The surface this antibody covers on a phage tail collar domain from Azospirillaceae is a largely greasy helical stretch, flanked by a glycine-rich loop and the tail at the end of the chain.

The target sequence: MSDSFIGETRYIAGTVIPEGWLKCDGAILPVKKYEALFMVIGWKYGGTPGSGENTTFALPNLMQTPEARSGMTPIIAYRGMFPQQR

The starting antibody Fv: VH: EVQLVESGPALVKPTQTLTLTCSFSGFSLSTDLESVSWIRQPPGKALEWLALILYYESQDYITYSSSLKTRLTISKDTSKSQVVLTMTNMDPVDTATYYCARMRFLLLDGITYIDLWGRGTLVTVSS VL: QPVLTQPPSASGTPGQRVTISCSGSSSNFVFFSISWYQQVPGTAPKLLIYGDDKRPSGVPDRFSGSKSATSASLAISGLQSEDEADYYCAAGTPNIYAGTVFGGGTKLTVL

Co-folded model of the target and the binder:
Amino acid sequence: MSDSFIGETRYIAGTVIPEGWLKCDGAILPVKKYEALFMVIGWKYGGTPGSGENTTFALPNLMQTPEARSGMTPIIAYRGMFPQQR
Amino acid sequence: EVQLVESGPALVKPTQTLTLTCSFSGFSLSTDLESVSWIRQPPGKALEWLALILYYESQDYITYSSSLKTRLTISKDTSKSQVVLTMTNMDPVDTATYYCARMRFLLLDGITYIDLWGRGTLVTVSS
Amino acid sequence: QPVLTQPPSASGTPGQRVTISCSGSSSNFVFFSISWYQQVPGTAPKLLIYGDDKRPSGVPDRFSGSKSATSASLAISGLQSEDEADYYCAAGTPNIYAGTVFGGGTKLTVL
Repeated sequence: MSDSFIGETRYIAGTVIPEGWLKCDGAILPVKKYEALFMVIGWKYGGTPGSGENTTFALPNLMQTPEARSGMTPIIAYRGMFPQQR
Repeated sequence: EVQLVESGPALVKPTQTLTLTCSFSGFSLSTDLESVSWIRQPPGKALEWLALILYYESQDYITYSSSLKTRLTISKDTSKSQVVLTMTNMDPVDTATYYCARMRFLLLDGITYIDLWGRGTLVTVSS
Repeated sequence: QPVLTQPPSASGTPGQRVTISCSGSSSNFVFFSISWYQQVPGTAPKLLIYGDDKRPSGVPDRFSGSKSATSASLAISGLQSEDEADYYCAAGTPNIYAGTVFGGGTKLTVL
């Protein structure tokens, strides 16, 4: 987990979400709390464009993929390194 | 006073590598969300964004124009208050005025814009 | 990345109100932050409007911006001869992978 990239997605076999990760269930998150993740994924999966502190964005929803339906948990990192193009 | 000044060669031959330096003052790329972009403008044509370097929580974020990313490298030297752009394999179509500029990111408002431009430097690519 | 379309030219006489459009082709246009830049020929661009409709300090209040779901507009009221310039819209997002897109620019002539 210490080697993760912000926005990196994985499937894990267990139900316990590791520290620094969130479930990819389409949740709406406040930008104020998850600024780094917002800089990586923006409004790609939805949310409300900002006017002040109430700006929100959405996580991807991967709960209907074959892997999730088979019992794996999709997760996304909100802490770690920024992905670099080079 | 916040300033950005571009420097580099006025003339480059085809296939050569262009190196441009942005010397800035009045701000630091060691404060969260401070950033510098490069933009170019061919004579008589529209503005084209090239690259961004941004500081956030002890990390640098770098983004390039998708069409030019294999030719571009951006870096910074915080001790000299400089940002450097390198562009490989120059061609006559790359003749343009090159600007460095400060971008602002107001994350809670979802606002991104350029608040200050350098004066620009003309680079001519010719045999 | 949206494509931003501006008319290549616009004109007006002193005292008139002129609008310059910036049309987006993307269904995601509502998520982009629109800014406007004035470029007097031979000089660098300078900021006129950011965040769709916000005016920085030092820009006259006769410049205003607006945005809808698919387009943005710059309005210049009380047109003056020094307003003769090129005007660019730009679309940005806080997503660090998206970059900034510029419109093709509009040459404003003051008659």

Residues are numbered sequentially along each chain, with no antibody numbering scheme. The binder's residues carry VH or VL, and the others are the target's. All structures and all changes in binding here come from computation, not from experiment.

At the outset, VH Leu33, VH Tyr56, VH Leu107 and VL Ile96 gather around Met39 on the helical stretch. VH Leu108 reaches toward the loop at Gly52, VL Phe31 and VL Pro94 lie against Trp43, and VH CDR2 and the framework beside it hydrogen-bond along the tail. Each candidate is compared with the working design, the best one so far.

Q: What happens with VH Asp60Glu + Tyr61Phe, neighbours in CDR2?

A: Predicted binding is essentially unchanged. The backbone hydrogen bond from VH Asp60 to Gln84 goes, and the glutamate finds no steady partner. VH Tyr61 only grazes Pro83 and Gln84, whereas the phenylalanine rests on Phe82. The loss and the gain may cancel. Neither swap is kept.

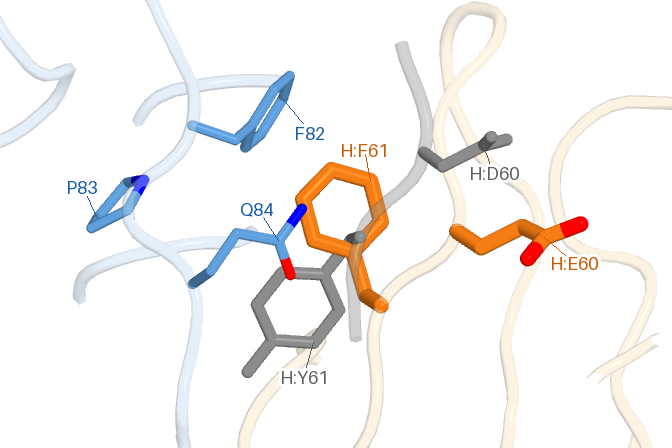
VH Asp60Glu + Tyr61Phe near Phe82, Pro83 and Gln84, with old side chains in gray, new ones in orange and target residues in blue. Only one of the repeated predictions is pictured each time, with dashes for its possible hydrogen bonds; the discussion ignores those that don't recur across predictions.

Q: How does VH Met103Glu + VL Ile96Pro, a swap in each CDR3, compare?

A: It ranks about level with the working design, which stays. VH 103 has no steady target contact in either form. Proline at VL 96 still touches Met39 but gives up isoleucine's contact with Phe82 and its backbone hydrogen bond to Met39, which fits a residue with no amide hydrogen. VH Tyr61 settles onto Phe82, perhaps making up the difference.

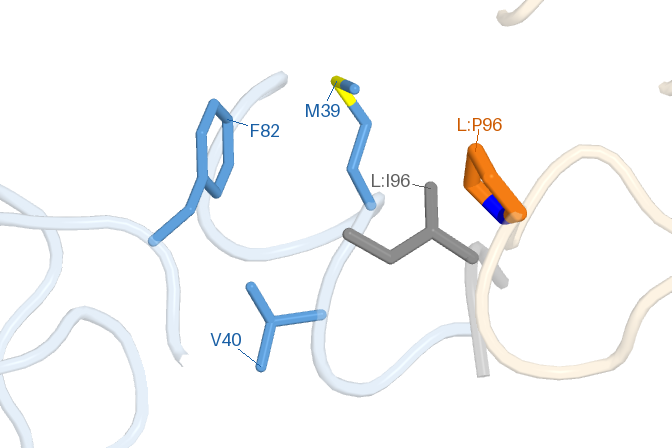
VL Ile96Pro beside Met39, Val40 and Phe82.

Q: What does VL Phe31Tyr do in CDR1?

A: The ranking hardly moves. Tyrosine keeps the ring against Trp43 and Pro49 and adds a hydrogen bond to the backbone of Gly47. Such a bond may only replace one with water, which would explain the lack of gain. Phenylalanine stays.

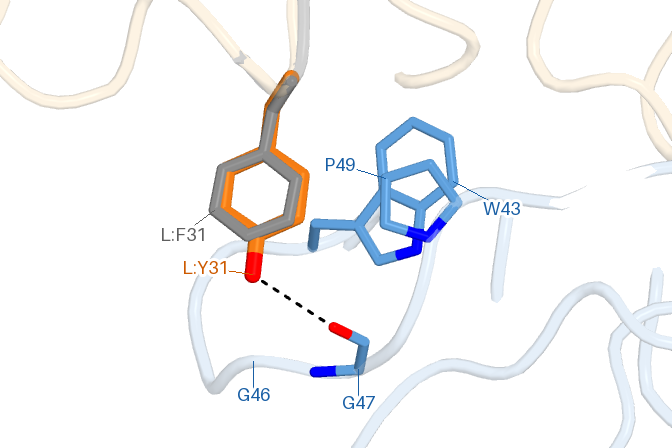
VL Phe31Tyr with Trp43, Gly47 and Pro49.

Q: And VH Leu107Gln + Leu108Ile, in CDR3?

A: This candidate ranks far lower and is dropped. VH Leu107 lies against Glu35 and Met39, while VH Leu108 covers Val31, Lys32 and Gly52 and hydrogen-bonds to Thr55 through its backbone. The variant yields no reliable binding pose, so its contacts cannot be read. A polar residue against Met39, or branching close to the loop's backbone, could be the trouble.

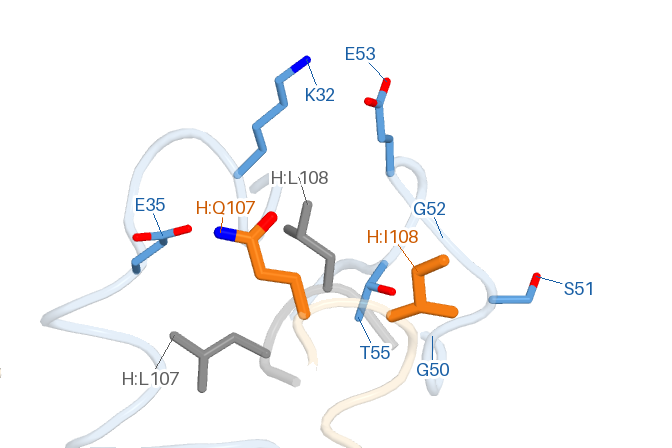
VH Leu107Gln + Leu108Ile laid onto the earlier design's pose, near Lys32, Glu35, Gly52 and Thr55.

Q: Where does VH Thr112Val + VL Tyr97Ser land?

A: Predicted binding is improved, and the pair enters the working design. VH 112, in CDR3, makes no steady target contact before or after. VL Tyr97 lies on Val40 and Pro83 and hydrogen-bonds to the Pro83 backbone, while serine merely brushes Met39, Phe82 and Gln85. Meanwhile VH Tyr61 comes to rest on Phe82. Removing a bulky ring may ease crowding, though the valine could also help by shaping its own loop.

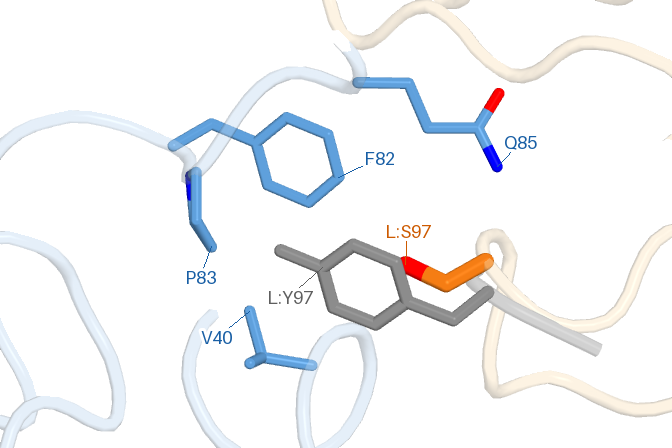
VL Tyr97Ser near Val40, Phe82, Pro83 and Gln85.

Q: How does VL Phe31Arg fare?

A: It is far inferior by the score and is discarded. Arginine still reaches Trp43 but loses Pro49. A flexible, charged chain seems a poor substitute for a flat ring on these nonpolar surfaces.

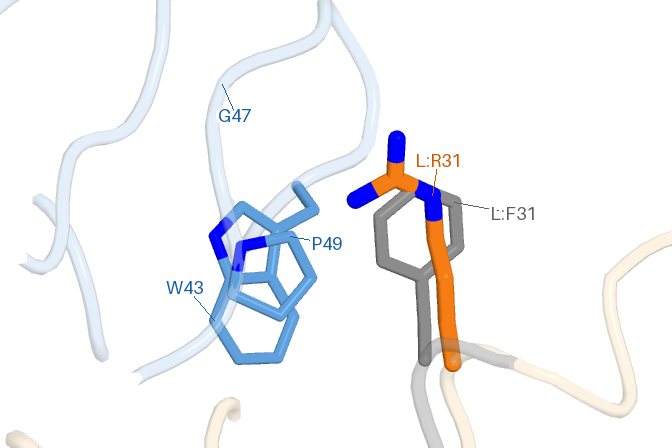
VL Phe31Arg with Trp43, Gly47 and Pro49.

Q: What about VL Ile96Val?

A: The candidate ranks higher and becomes the working design. Valine keeps the backbone hydrogen bond with Met39, and its side chain sits against Met39, where isoleucine has been leaning on Phe82. VH Leu54 now reaches Met39 too, and VH Tyr61 reaches Val40. Trimming a methyl group appears to let both chains close around the helix.

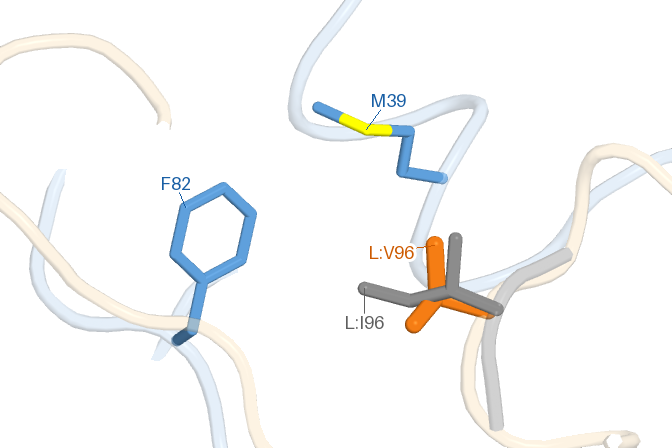
VL Ile96Val beside Met39 and Phe82.

Q: What does VL Phe31Tyr do in this new setting?

A: Predicted binding stays about the same. The ring again covers Trp43 and Pro49, and the hydroxyl reaches the Gly47 backbone with no evident benefit. The swap is not adopted.

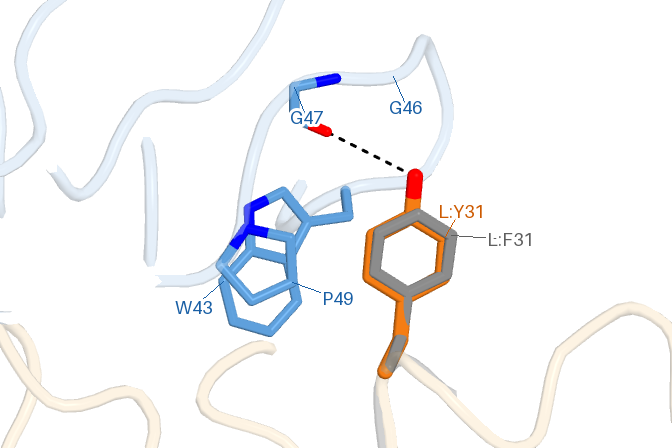
VL Phe31Tyr near Trp43, Gly46, Gly47 and Pro49.

Q: And the combination VH Ser35Ala + VL Phe31Tyr?

A: The result is a near tie, so the working design stands. VH 35, in CDR1, has no steady target contact as serine or alanine, and the tyrosine behaves as before. Elsewhere, VH Tyr61 touches Pro83 and VH Thr73 hydrogen-bonds to Arg86, but these additions along the tail do not lift the ranking.

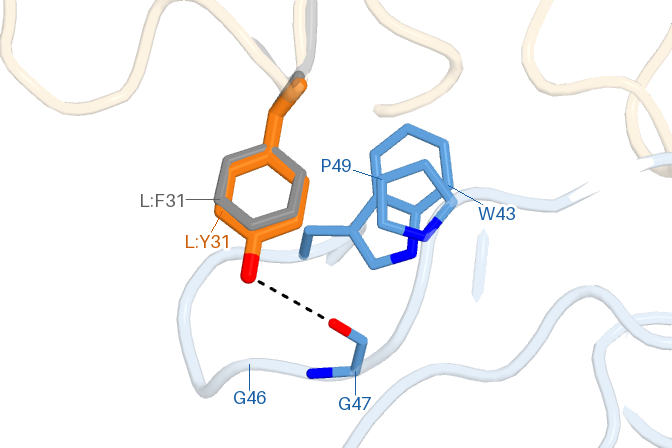
VL Phe31Tyr alongside Trp43, Gly47 and Pro49.

Q: What comes of VL Thr93His, in CDR3?

A: Predicted binding is reduced, and threonine is retained. It has no steady target contact, while histidine skims Gly42 and Trp43, and VL Asn95 gains a hydrogen bond to the Val40 backbone. The contacts do not explain the drop.

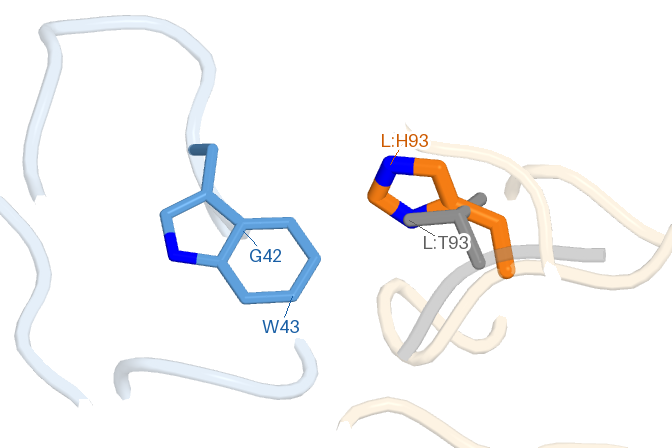
VL Thr93His near Gly42 and Trp43.

Q: How does VL Val96Trp compare?

A: It ranks far below the working design and is set aside. Tryptophan preserves the backbone bond and the packing with Met39 and extends to Val40 and Pro83, and VL Asn95 bonds to the Val40 backbone. But VH Gln59 loses Met81, VH Tyr61 loses Val40, and VH Ile62 loses its backbone bond to Gln84. The large ring seems to win its contacts by pushing VH away.

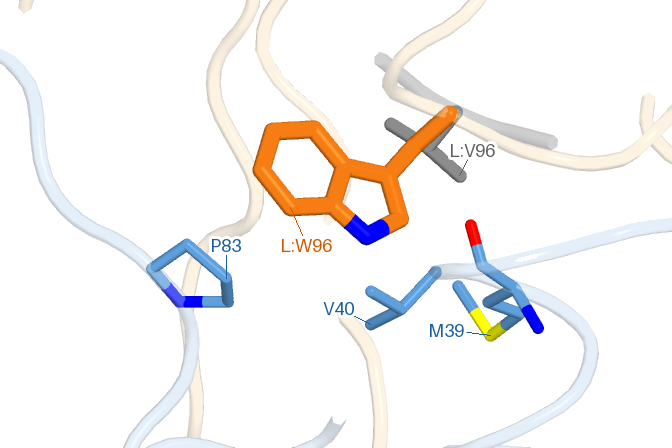
VL Val96Trp with Met39, Val40 and Pro83.

Q: What happens with VL Phe31Tyr + Asp52Asn?

A: By the score, little separates it from the working design, and neither swap is kept. The tyrosine makes its familiar contacts with Trp43, Pro49 and Gly47, and VH Tyr61 picks up Pro83. VL 52, in CDR2, has no steady target contact either way, so its charge seems to matter little.

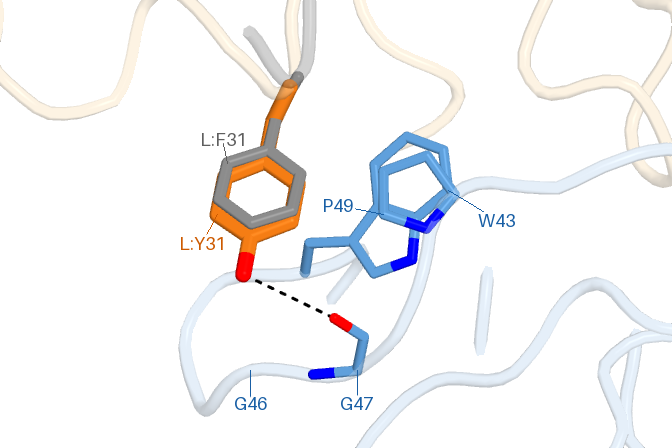
VL Phe31Tyr next to Trp43, Gly47 and Pro49.

Q: And VL Asp52Asn + Thr93His?

A: This pair ranks lower and is passed over. The asparagine still has no steady partner, the histidine only grazes Gly42 and Trp43, and VL Asn95 again bonds to the Val40 backbone. Histidine is the likelier cause, since it lowers the ranking alone.

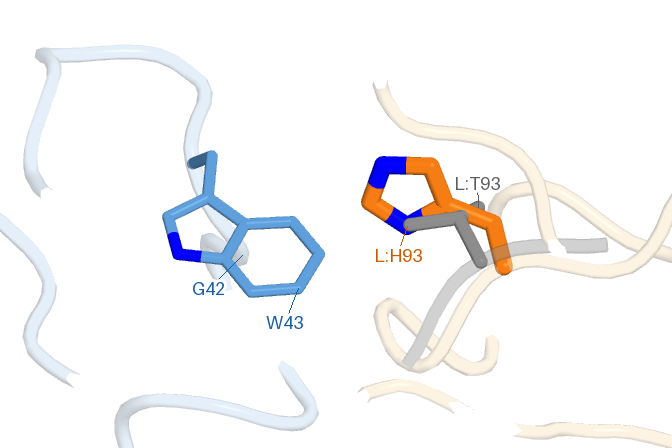
VL Thr93His beside Gly42 and Trp43.

Q: What is the effect of VH Tyr56Phe + Tyr61Asn?

A: Predicted binding is reduced, so both tyrosines stay. Phenylalanine at VH 56 keeps the packing on Glu35, Ala36, Met39 and Phe82 but lacks the hydroxyl that bonds to Glu35. Asparagine at VH 61 holds Phe82 but lets go of Met39 and Val40. VH Leu54 also loses Met39 and VH Ile62 its bond to Gln84, while VL Asn95 gains Gly42. Either swap could be responsible.

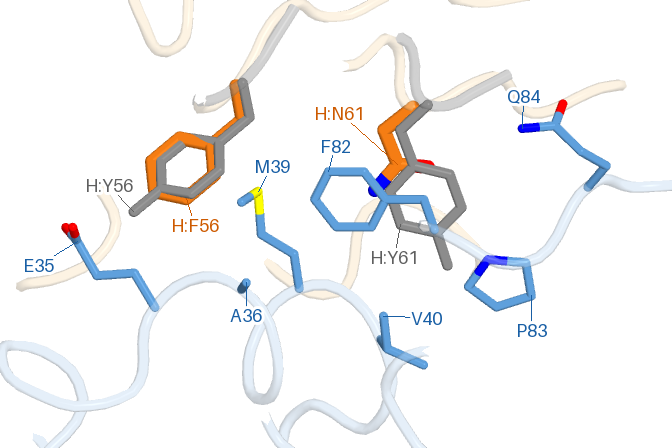
VH Tyr56Phe + Tyr61Asn with Glu35, Ala36, Met39, Val40 and Phe82.

Q: Where does VL Thr93His + Ala98Leu land?

A: It ranks roughly the same as the working design, which is retained. Here histidine settles properly against Trp43, and the bond from VL Asn95 to Val40 reappears. VL 98 has no steady target contact in either form, but leucine may adjust the loop enough to offset the histidine's earlier cost.

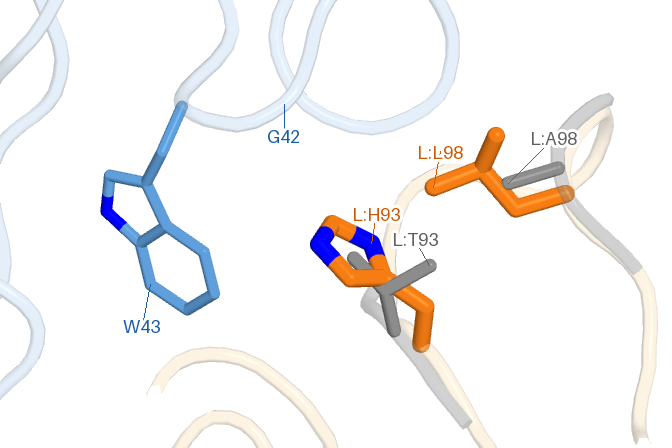
VL Thr93His + Ala98Leu near Gly42 and Trp43.

Q: What does VH Tyr56Val do?

A: The candidate is inferior by the score and is not kept. Valine still touches Met39 and Phe82, but the packing on Glu35 and Ala36 and the hydrogen bond to Glu35 disappear. The site appears to need tyrosine's reach, and perhaps its hydroxyl, which both replacements tried here lack.

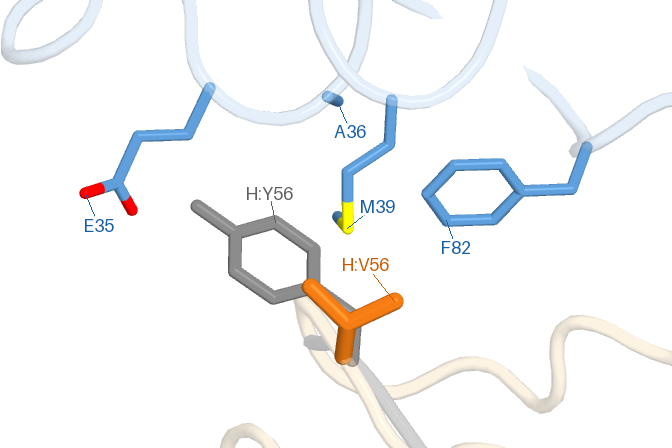
VH Tyr56Val with Glu35, Ala36, Met39 and Phe82.

Q: How does VH Leu108Val + VL Ser97Thr fare?

A: It ranks lower, and both swaps are dropped. The shorter valine keeps Lys32 and the backbone bond to Thr55, but loses Val31 and both the packing and the backbone bond with Gly52. Threonine at VL 97 rests on Phe82, while VH Tyr56 and VH Gln59 lose their packing there and VH Leu54 leaves Met39. Lost reach in VH and crowding from VL are both plausible causes.

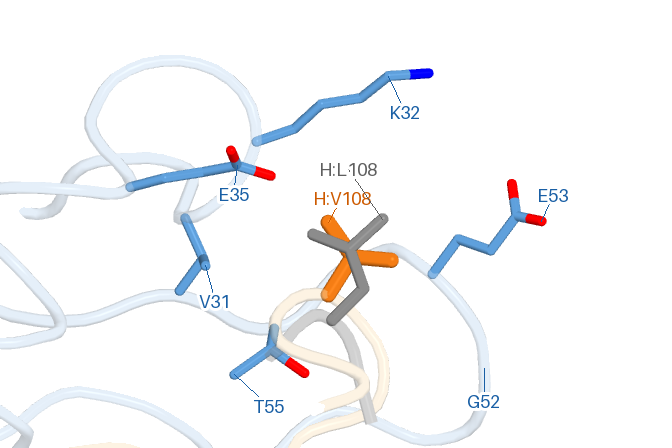
VH Leu108Val near Val31, Lys32, Gly52 and Thr55.

The best design overall carries VH Thr112Val + VL Ile96Val + VL Tyr97Ser. It ranks far higher than the start, and its interface is predicted with confidence.

Its sequence: VH: EVQLVESGPALVKPTQTLTLTCSFSGFSLSTDLESVSWIRQPPGKALEWLALILYYESQDYITYSSSLKTRLTISKDTSKSQVVLTMTNMDPVDTATYYCARMRFLLLDGIVYIDLWGRGTLVTVSS VL: QPVLTQPPSASGTPGQRVTISCSGSSSNFVFFSISWYQQVPGTAPKLLIYGDDKRPSGVPDRFSGSKSATSASLAISGLQSEDEADYYCAAGTPNVSAGTVFGGGTKLTVL

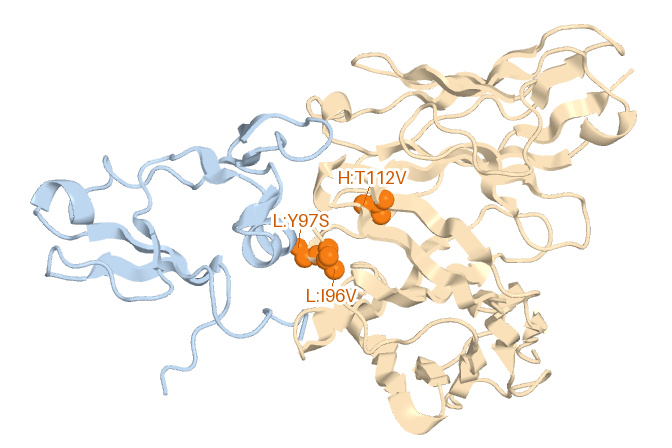
The whole final complex, with the target in pale blue, the binder in pale orange and side chains that differ from the start as orange spheres.

For this target, the predictions favor a close, nonpolar fit around Met39, supplied by VH Leu33, Leu54, Tyr56, Tyr61 and Leu107 together with VL Val96. Tyrosine suits VH 56, where it spans Ala36 and Phe82 and hydrogen-bonds to Glu35. Leucine suits VH 108, reaching Val31 and Gly52, though it is only ever replaced alongside another swap. At VL 31, an aromatic ring over Trp43 and Pro49 is preferred, with phenylalanine and tyrosine about equal. VH Gln59, Asp60, Ile62 and Tyr64 hold the tail through hydrogen bonds, each involving backbone atoms.

In VL CDR3, the predictions favor compact side chains: valine at 96 and, as part of a pair with VH Val112, serine at 97. They argue against tryptophan at VL 96, arginine at VL 31, valine at VH 56, histidine on its own at VL 93, and glutamine with isoleucine at VH 107 and 108. Added contacts alone do not improve predicted binding here, and what seems to count is a side chain that fits while leaving its neighbours room to reach the target.